Side chains at the interface of a minibinder and a response regulatory domain

Our target is a response regulatory domain-containing protein, with this sequence: MKSVLLIEDDKLISSLVRFRLNKEGYHVTTVEDGIQGLDAIENGHHDLIITDVMIPYKNGIEIINHSKKINPKIPVIVLSSLGEEEATVIKAFEMGASDFIPKPFNPNELSVRVNRLLRH

Our starting binder is a 92-residue helical minibinder: SLAELVERLIAVLEKYPHETERLAEAFAAVVAESAGPEESEENIRDQERLRQAIRSLDAAVIYEILAKYVDEEGENVLADLVDIVVEEEENQ

In silico complex, binder last:
Amino acid sequence: MKSVLLIEDDKLISSLVRFRLNKEGYHVTTVEDGIQGLDAIENGHHDLIITDVMIPYKNGIEIINHSKKINPKIPVIVLSSLGEEEATVIKAFEMGASDFIPKPFNPNELSVRVNRLLRH
Amino acid sequence: SLAELVERLIAVLEKYPHETERLAEAFAAVVAESAGPEESEENIRDQERLRQAIRSLDAAVIYEILAKYVDEEGENVLADLVDIVVEEEENQ
Repeated sequence: MKSVLLIEDDKLISSLVRFRLNKEGYHVTTVEDGIQGLDAIENGHHDLIITDVMIPYKNGIEIINHSKKINPKIPVIVLSSLGEEEATVIKAFEMGASDFIPKPFNPNELSVRVNRLLRH
Repeated sequence: SLAELVERLIAVLEKYPHETERLAEAFAAVVAESAGPEESEENIRDQERLRQAIRSLDAAVIYEILAKYVDEEGENVLADLVDIVVEEEENQ
């Protein structure tokens, strides 16, 4: 069973992501800030990371950087508000982000991107 | 029941109107989920109808759309979303 780490402080968003991905057979671990995110990356085994760009304490760029140091091939999906922080989204891709999902997100779009990155 | 969920949503939105867009988008996402891998044109239009009904506190339209798409599992998810908002507001 594939494991997804979700780093997201909005509990409505995390609830919706968990609802969709659990139905598809993924295990979802949720943390609410960047410190917990880095800890989960260091101490857990996850097949994919979903991270908000704007999270408390450490931003999504730091999450990408750290995750790639530990596992350069781990896919990372970034959640971001449309048109917000364009330079940050560009930087996320430069640091190795695998994909981007705008908020508010569509669960079907999330599912397609996760499935593609975790297999074929 | 679904009717009780709609009444509760309206009450919460009247008390915390700044949460309206957040709940409108979350409810629309649950309706989108019910469409499966690809959404029909009808489902997409109903998502927008639902967002507008939530913004206008139109209980009848909210109920109509939720009854069309949302099963018991979806209803429980929606109830949890409302609970999350209430808990956050009461703990601020």

The site on the target has a nonpolar middle, made of Leu12, Leu16, Phe19 and Pro107, bordered by charged Asp10, Lys11, Arg20 and Lys23 and by loop residues Pro104, Asn106 and Asn108. The binder meets it mainly with its second and fifth helices. Every structure and binding change here is computed, not measured. We compare each design with the parent sequence, meaning the best so far, and keep its edits only if it improves on that.

We begin with Glu73Arg and Glu88Met. The binder's Glu73 rests on target Phe19, while Glu88 grazes target Lys11. The complex bearing these edits is predicted to be far looser than with the parent sequence. No reliable pose emerges, so contacts cannot tell us which edit is responsible.

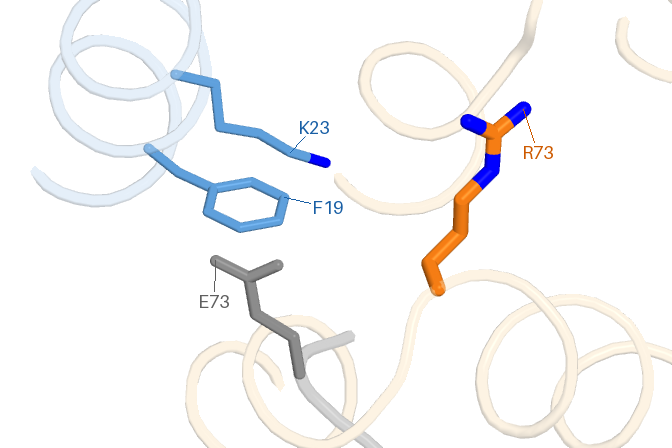
Glu73Arg, overlaid on the parent pose near target Phe19 and Lys23, with the old side chain gray, the new one orange and target residues blue. Throughout, dashed lines are the polar contacts of just the one model drawn; the text goes by what most predictions agree on, which may be fewer bonds.

Next come Ala32Arg and Glu39Ile. Ala32 makes a backbone hydrogen bond to target Asn108, and Glu39 hydrogen-bonds to target Asn106. With these edits, the modelled complex seems much more loosely bound. The binder's placement becomes uncertain; perhaps arginine crowds the target's loop, though neither edit is isolated.

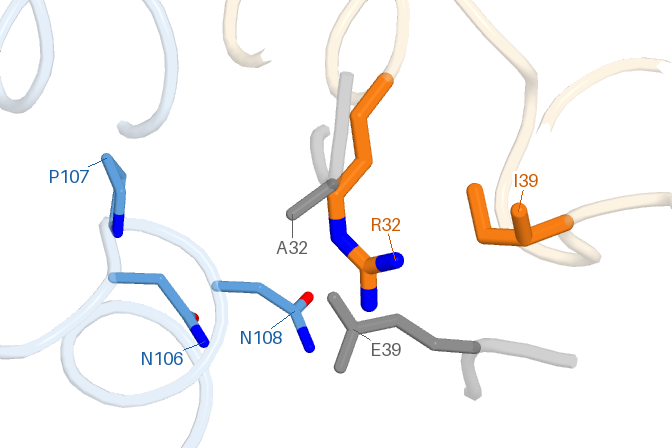
Ala32Arg and Glu39Ile beside target Asn106, Pro107 and Asn108.

Glu73Met and Leu81Thr replace residues lying against target Phe19 and Leu12, respectively. If the binder undergoes both, its complex is expected to form far less readily. We have no trustworthy pose, but a small, polar threonine may cover Leu12 poorly.

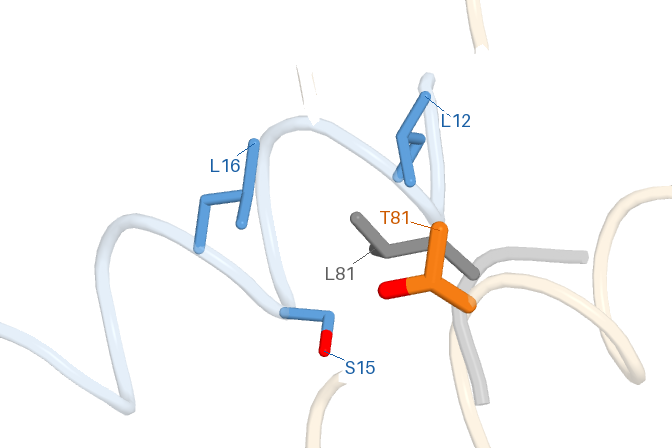
Leu81Thr beside target Leu12, Ser15 and Leu16.

Arg22 forms a salt bridge with target Asp10 and leans on target Leu12. We try Arg22Ile, and predicted binding drops sharply. The model cannot place this binder with confidence. Isoleucine has no charge to offer Asp10, which suggests that the salt bridge matters.

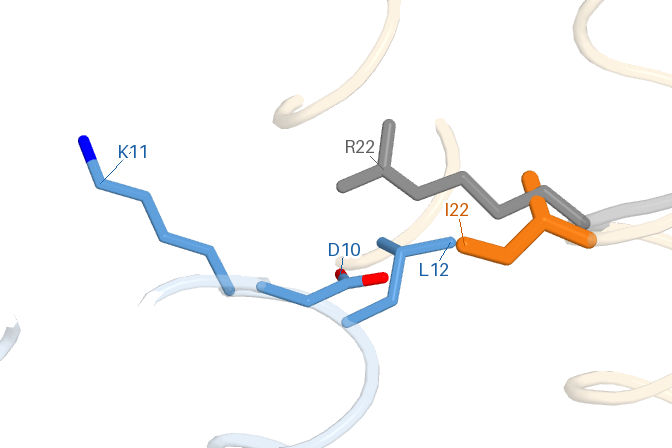
Arg22Ile, overlaid on the parent pose near target Asp10, Lys11 and Leu12.

Now take Glu25Arg and Ala26Thr. Glu25 sits against target Pro104, and Ala26 brushes target Leu12 and Leu16. The resulting complex is predicted to be far looser than with the parent sequence. Without a dependable pose, both the charge reversal and a branched side chain in the helix remain possible causes.

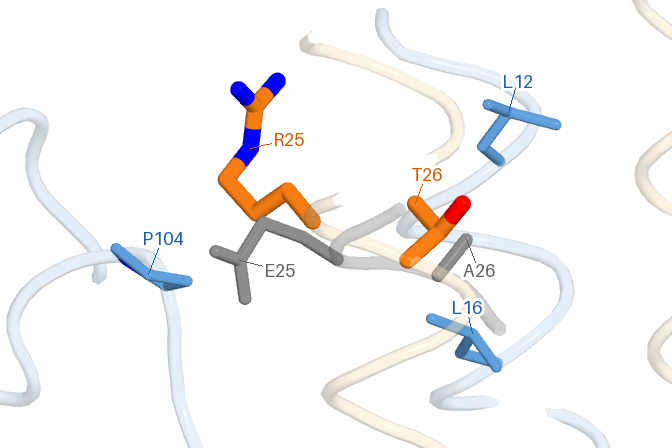
Glu25Arg and Ala26Thr beside target Leu12, Leu16 and Pro104.

Glu33Ile replaces a glutamate that touches target Phe19 and Arg20 and forms salt bridges with Arg20 and Lys23. With this edit, the modelled complex seems much more tightly bound. Ile33 nestles against target Phe19, Arg20, Lys23 and Pro107, and binder Glu73 takes up a salt bridge to Lys23. Binder Glu25 leaves target Pro104, and Gly36 loses its backbone hydrogen bond to target Asn108.

Why might giving up salt bridges help? Burying a carboxylate means stripping away its water, whereas isoleucine probably suits the rings of Phe19 and Pro107 and the hydrocarbon stems of Arg20 and Lys23. Glu33Ile joins the parent sequence.

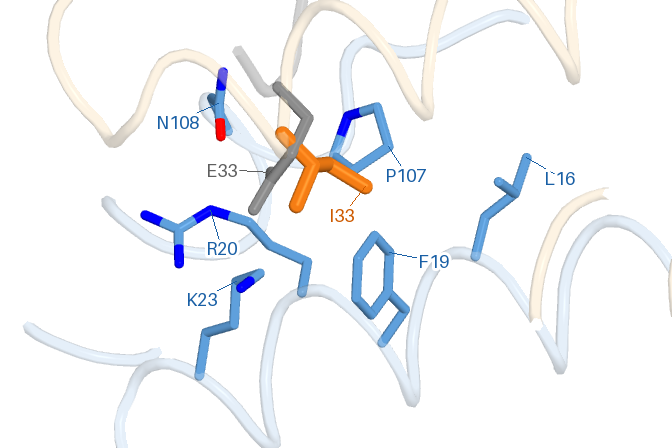
Glu33Ile among target Leu16, Phe19, Arg20, Lys23, Pro107 and Asn108.

Consider Glu73Pro and Ile84Thr. Glu73 now engages target Phe19 and Lys23, while Ile84 lies on target Lys11 and Leu12. If the binder takes both edits, its complex is expected to form about as readily. Pro73 loses the salt bridge and only skims Phe19, while Thr84 keeps both neighbors. These positions appear tolerant.

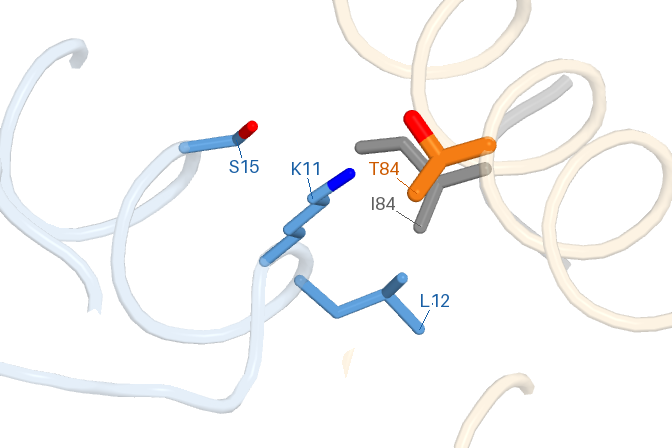
Ile84Thr beside target Lys11, Leu12 and Ser15.

Ile33 contacts target Phe19, Arg20, Lys23 and Pro107, and Glu88 hardly reaches target Lys11. We try Ile33Met with Glu88Gln, and predicted binding drops. Met33 loses Lys23 but keeps the rest, and Gln88 stays marginal. Flexible methionine may fit less snugly than isoleucine, although the other edit could contribute.

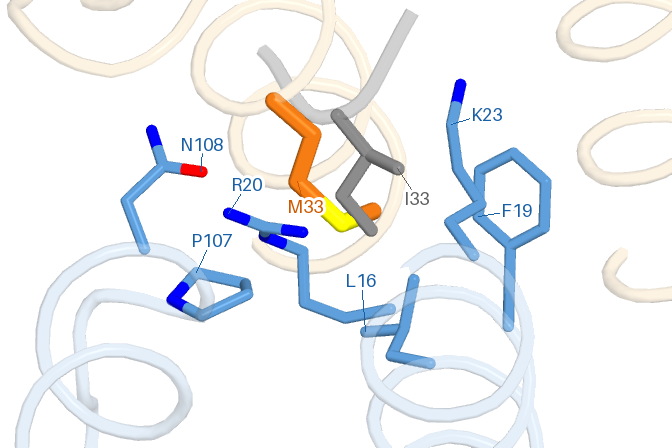
Ile33Met among target Leu16, Phe19, Arg20, Lys23, Pro107 and Asn108.

Arg22Met returns us to the arginine that meets target Asp10 and Leu12. The complex bearing this edit is predicted to be looser than with the parent sequence. Met22 still covers Leu12, but the salt bridge is gone, and binder Ala29 slips off target Pro107. Nonpolar contact alone apparently cannot replace the charge pair.

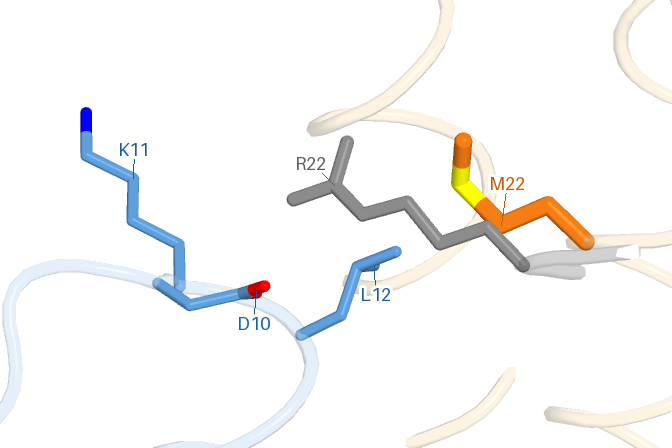
Arg22Met beside target Asp10, Lys11 and Leu12.

Gly36Gln and Glu73Ser change a loop glycine that grazes target Asn108 and the glutamate at target Phe19 and Lys23. With this pair, the modelled complex seems about as tightly bound. Gln36 finds no lasting partner, Ser73 only brushes Phe19, and binder Glu39 loses a hydrogen bond to Asn108. Again, the Lys23 salt bridge looks dispensable.

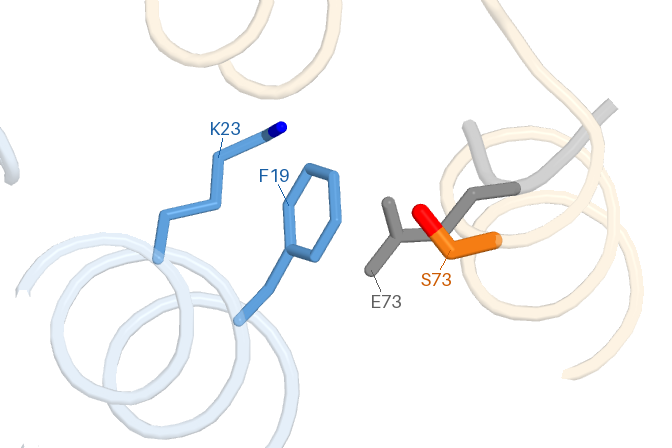
Glu73Ser beside target Phe19 and Lys23.

Next are Arg22Pro and Val30Gly. Arg22 holds target Asp10 and Leu12, while Val30 lightly touches target Leu16 and Phe19. If the binder undergoes both, its complex is expected to form far less readily. Pro22 loses the salt bridge and most contact with Leu12; Gly30 remains marginal. Both residues tend to destabilize helices, which may add to the cost.

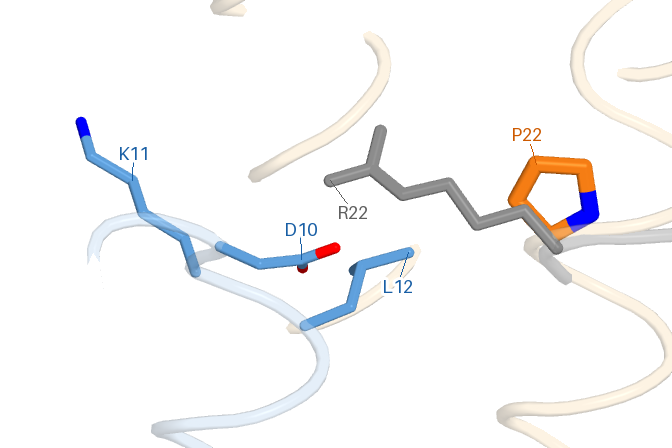
Arg22Pro beside target Asp10, Lys11 and Leu12.

Ser34 just reaches target Phe19, and Leu78 has no persistent contact with the target. We try Ser34Gln with Leu78Ala, and predicted binding rises. Gln34 lies against Phe19, while Ala78 stays out of contact. Binder Gly36 regains its backbone hydrogen bond to target Asn108, and Leu81 meets target Leu16. The longer side chain may cover the ring better, or alanine may let the helices settle differently. Both edits enter the parent sequence.

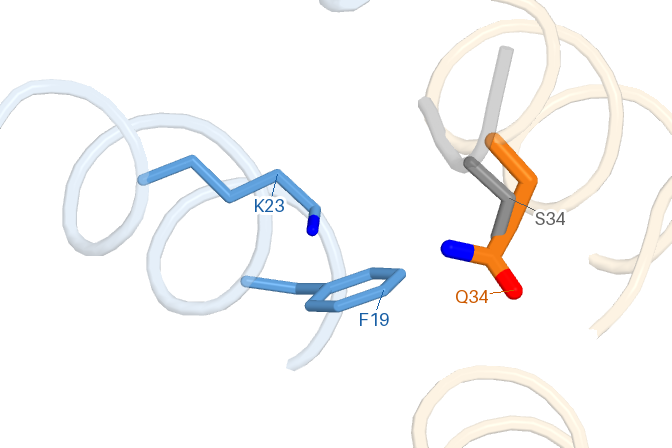
Ser34Gln beside target Phe19 and Lys23.

Ala32His and Gly36Gln enlarge small residues that each make a backbone hydrogen bond to target Asn108. This complex is predicted to be looser than with the parent sequence. His32 keeps its bond and adds hydrogen bonds to target Asn106 and Asn108. Gln36 trades its bond for simple contact, and binder Ala29 loses target Pro107. Extra bulk may disturb the fit more than the new bonds repay.

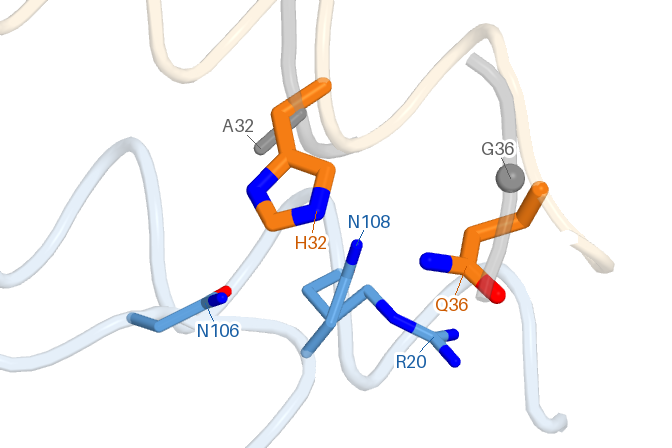
Ala32His and Gly36Gln beside target Arg20, Asn106 and Asn108.

Now we have Ala29Gly and Gln34Met. Ala29 rests on target Leu16 and Pro107, and Gln34 on target Phe19. With these edits, the modelled complex seems more tightly bound. Met34 stays on Phe19, Gly29 only grazes alanine's partners, and binder Leu81 leaves Leu16. Methionine plausibly suits an aromatic ring better than an amide does, but the contacts alone do not explain the gain or apportion it. Both edits carry forward.

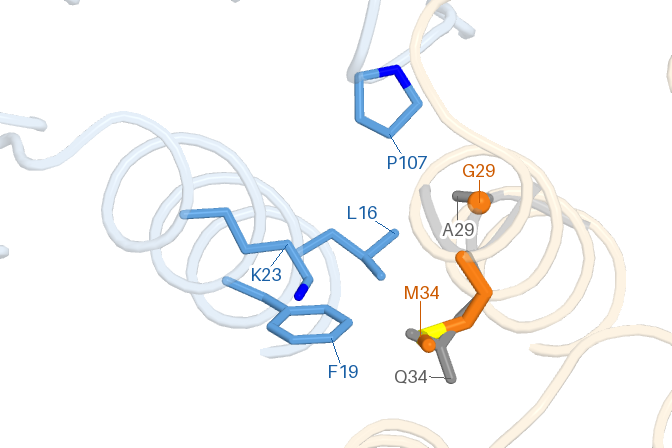
Ala29Gly and Gln34Met beside target Leu16, Phe19, Lys23 and Pro107.

Val61Ala trims a residue in the binder's fourth helix that has no regular partner on the target. If the binder takes this edit, its complex is expected to form about as readily. Alanine likewise stays clear of the target, presumably why little changes.

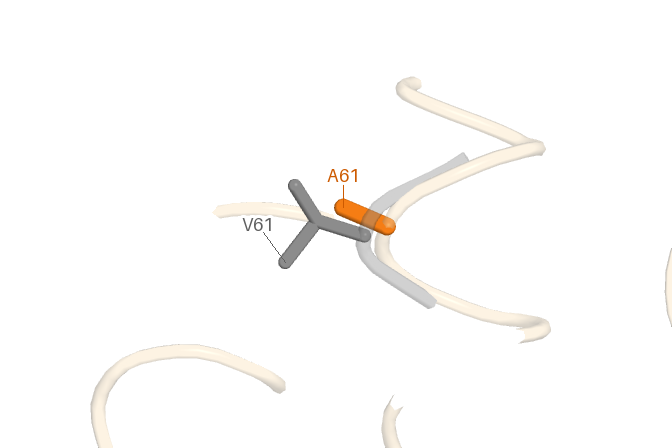
Val61Ala, with no target residue near enough to draw.

Ala32 makes its backbone hydrogen bond to target Asn108, and Ile33 sits among target Phe19, Arg20, Lys23 and Pro107. We try Ala32Gln with Ile33Lys, and predicted binding drops steeply. No convincing pose remains. Lysine may be repelled by Arg20 and Lys23 and be costly to bury, while glutamine may crowd the target's loop.

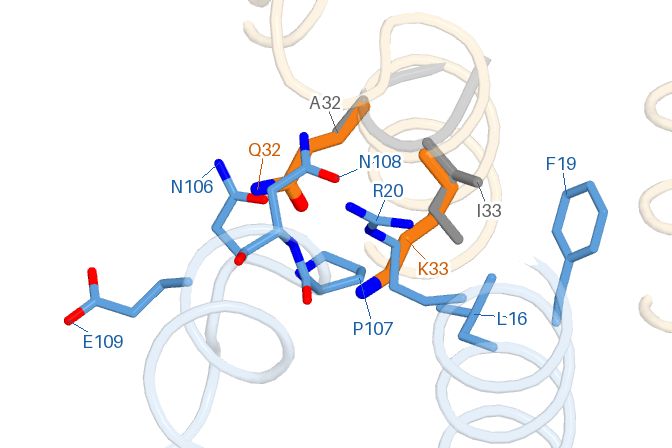
Ala32Gln and Ile33Lys, overlaid on the parent pose near target residues including Phe19, Arg20, Pro107 and Asn108.

Glu39Arg reverses the charge of a loop residue that hydrogen-bonds to target Asn106 and Asn108. The complex bearing it is predicted to be about as tight as with the parent sequence. Arg39 makes no sustained contact, so those bonds probably contribute little.

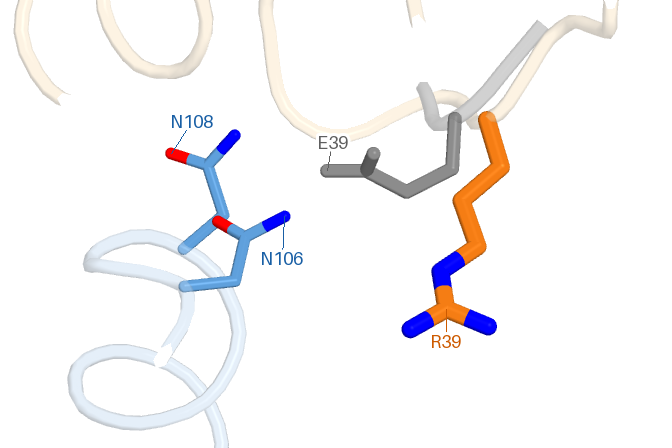
Glu39Arg beside target Asn106 and Asn108.

The best design overall carries Ala29Gly, Glu33Ile, Ser34Met and Leu78Ala relative to the start. Its interface is confidently modelled, and its predicted binding is far stronger. Here is its sequence: SLAELVERLIAVLEKYPHETERLAEAFAGVVAIMAGPEESEENIRDQERLRQAIRSLDAAVIYEILAKYVDEEGENVAADLVDIVVEEEENQ

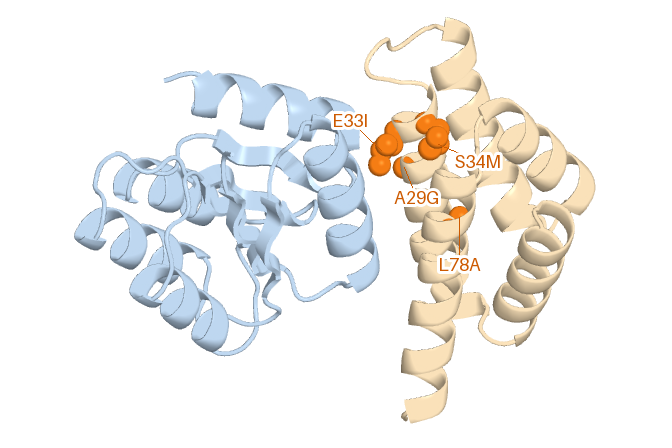
The whole final complex, with the target pale blue, the binder pale orange and side chains that differ from the start as orange spheres.

So what does this target want? The predictions favor nonpolar cover around its Phe19, above all isoleucine at binder position 33, with Met34 and Val77 alongside. Met34, Gly29 and Ala78 are supported only through paired edits. The predictions also favor arginine at binder position 22, pairing with target Asp10, while binder Ala26, Leu81, Ile84 and Val85 surround target Leu12. Beside target Asn108, a small alanine at binder position 32 looks safest.

Binder positions 39 and 61 accept the single edits tried, and with Ile33 present, 73 and 84 appear to have some freedom too. The predictions argue against a charge at 33, against losing Arg22 and, less certainly, against bulk at 32 or proline in the second helix.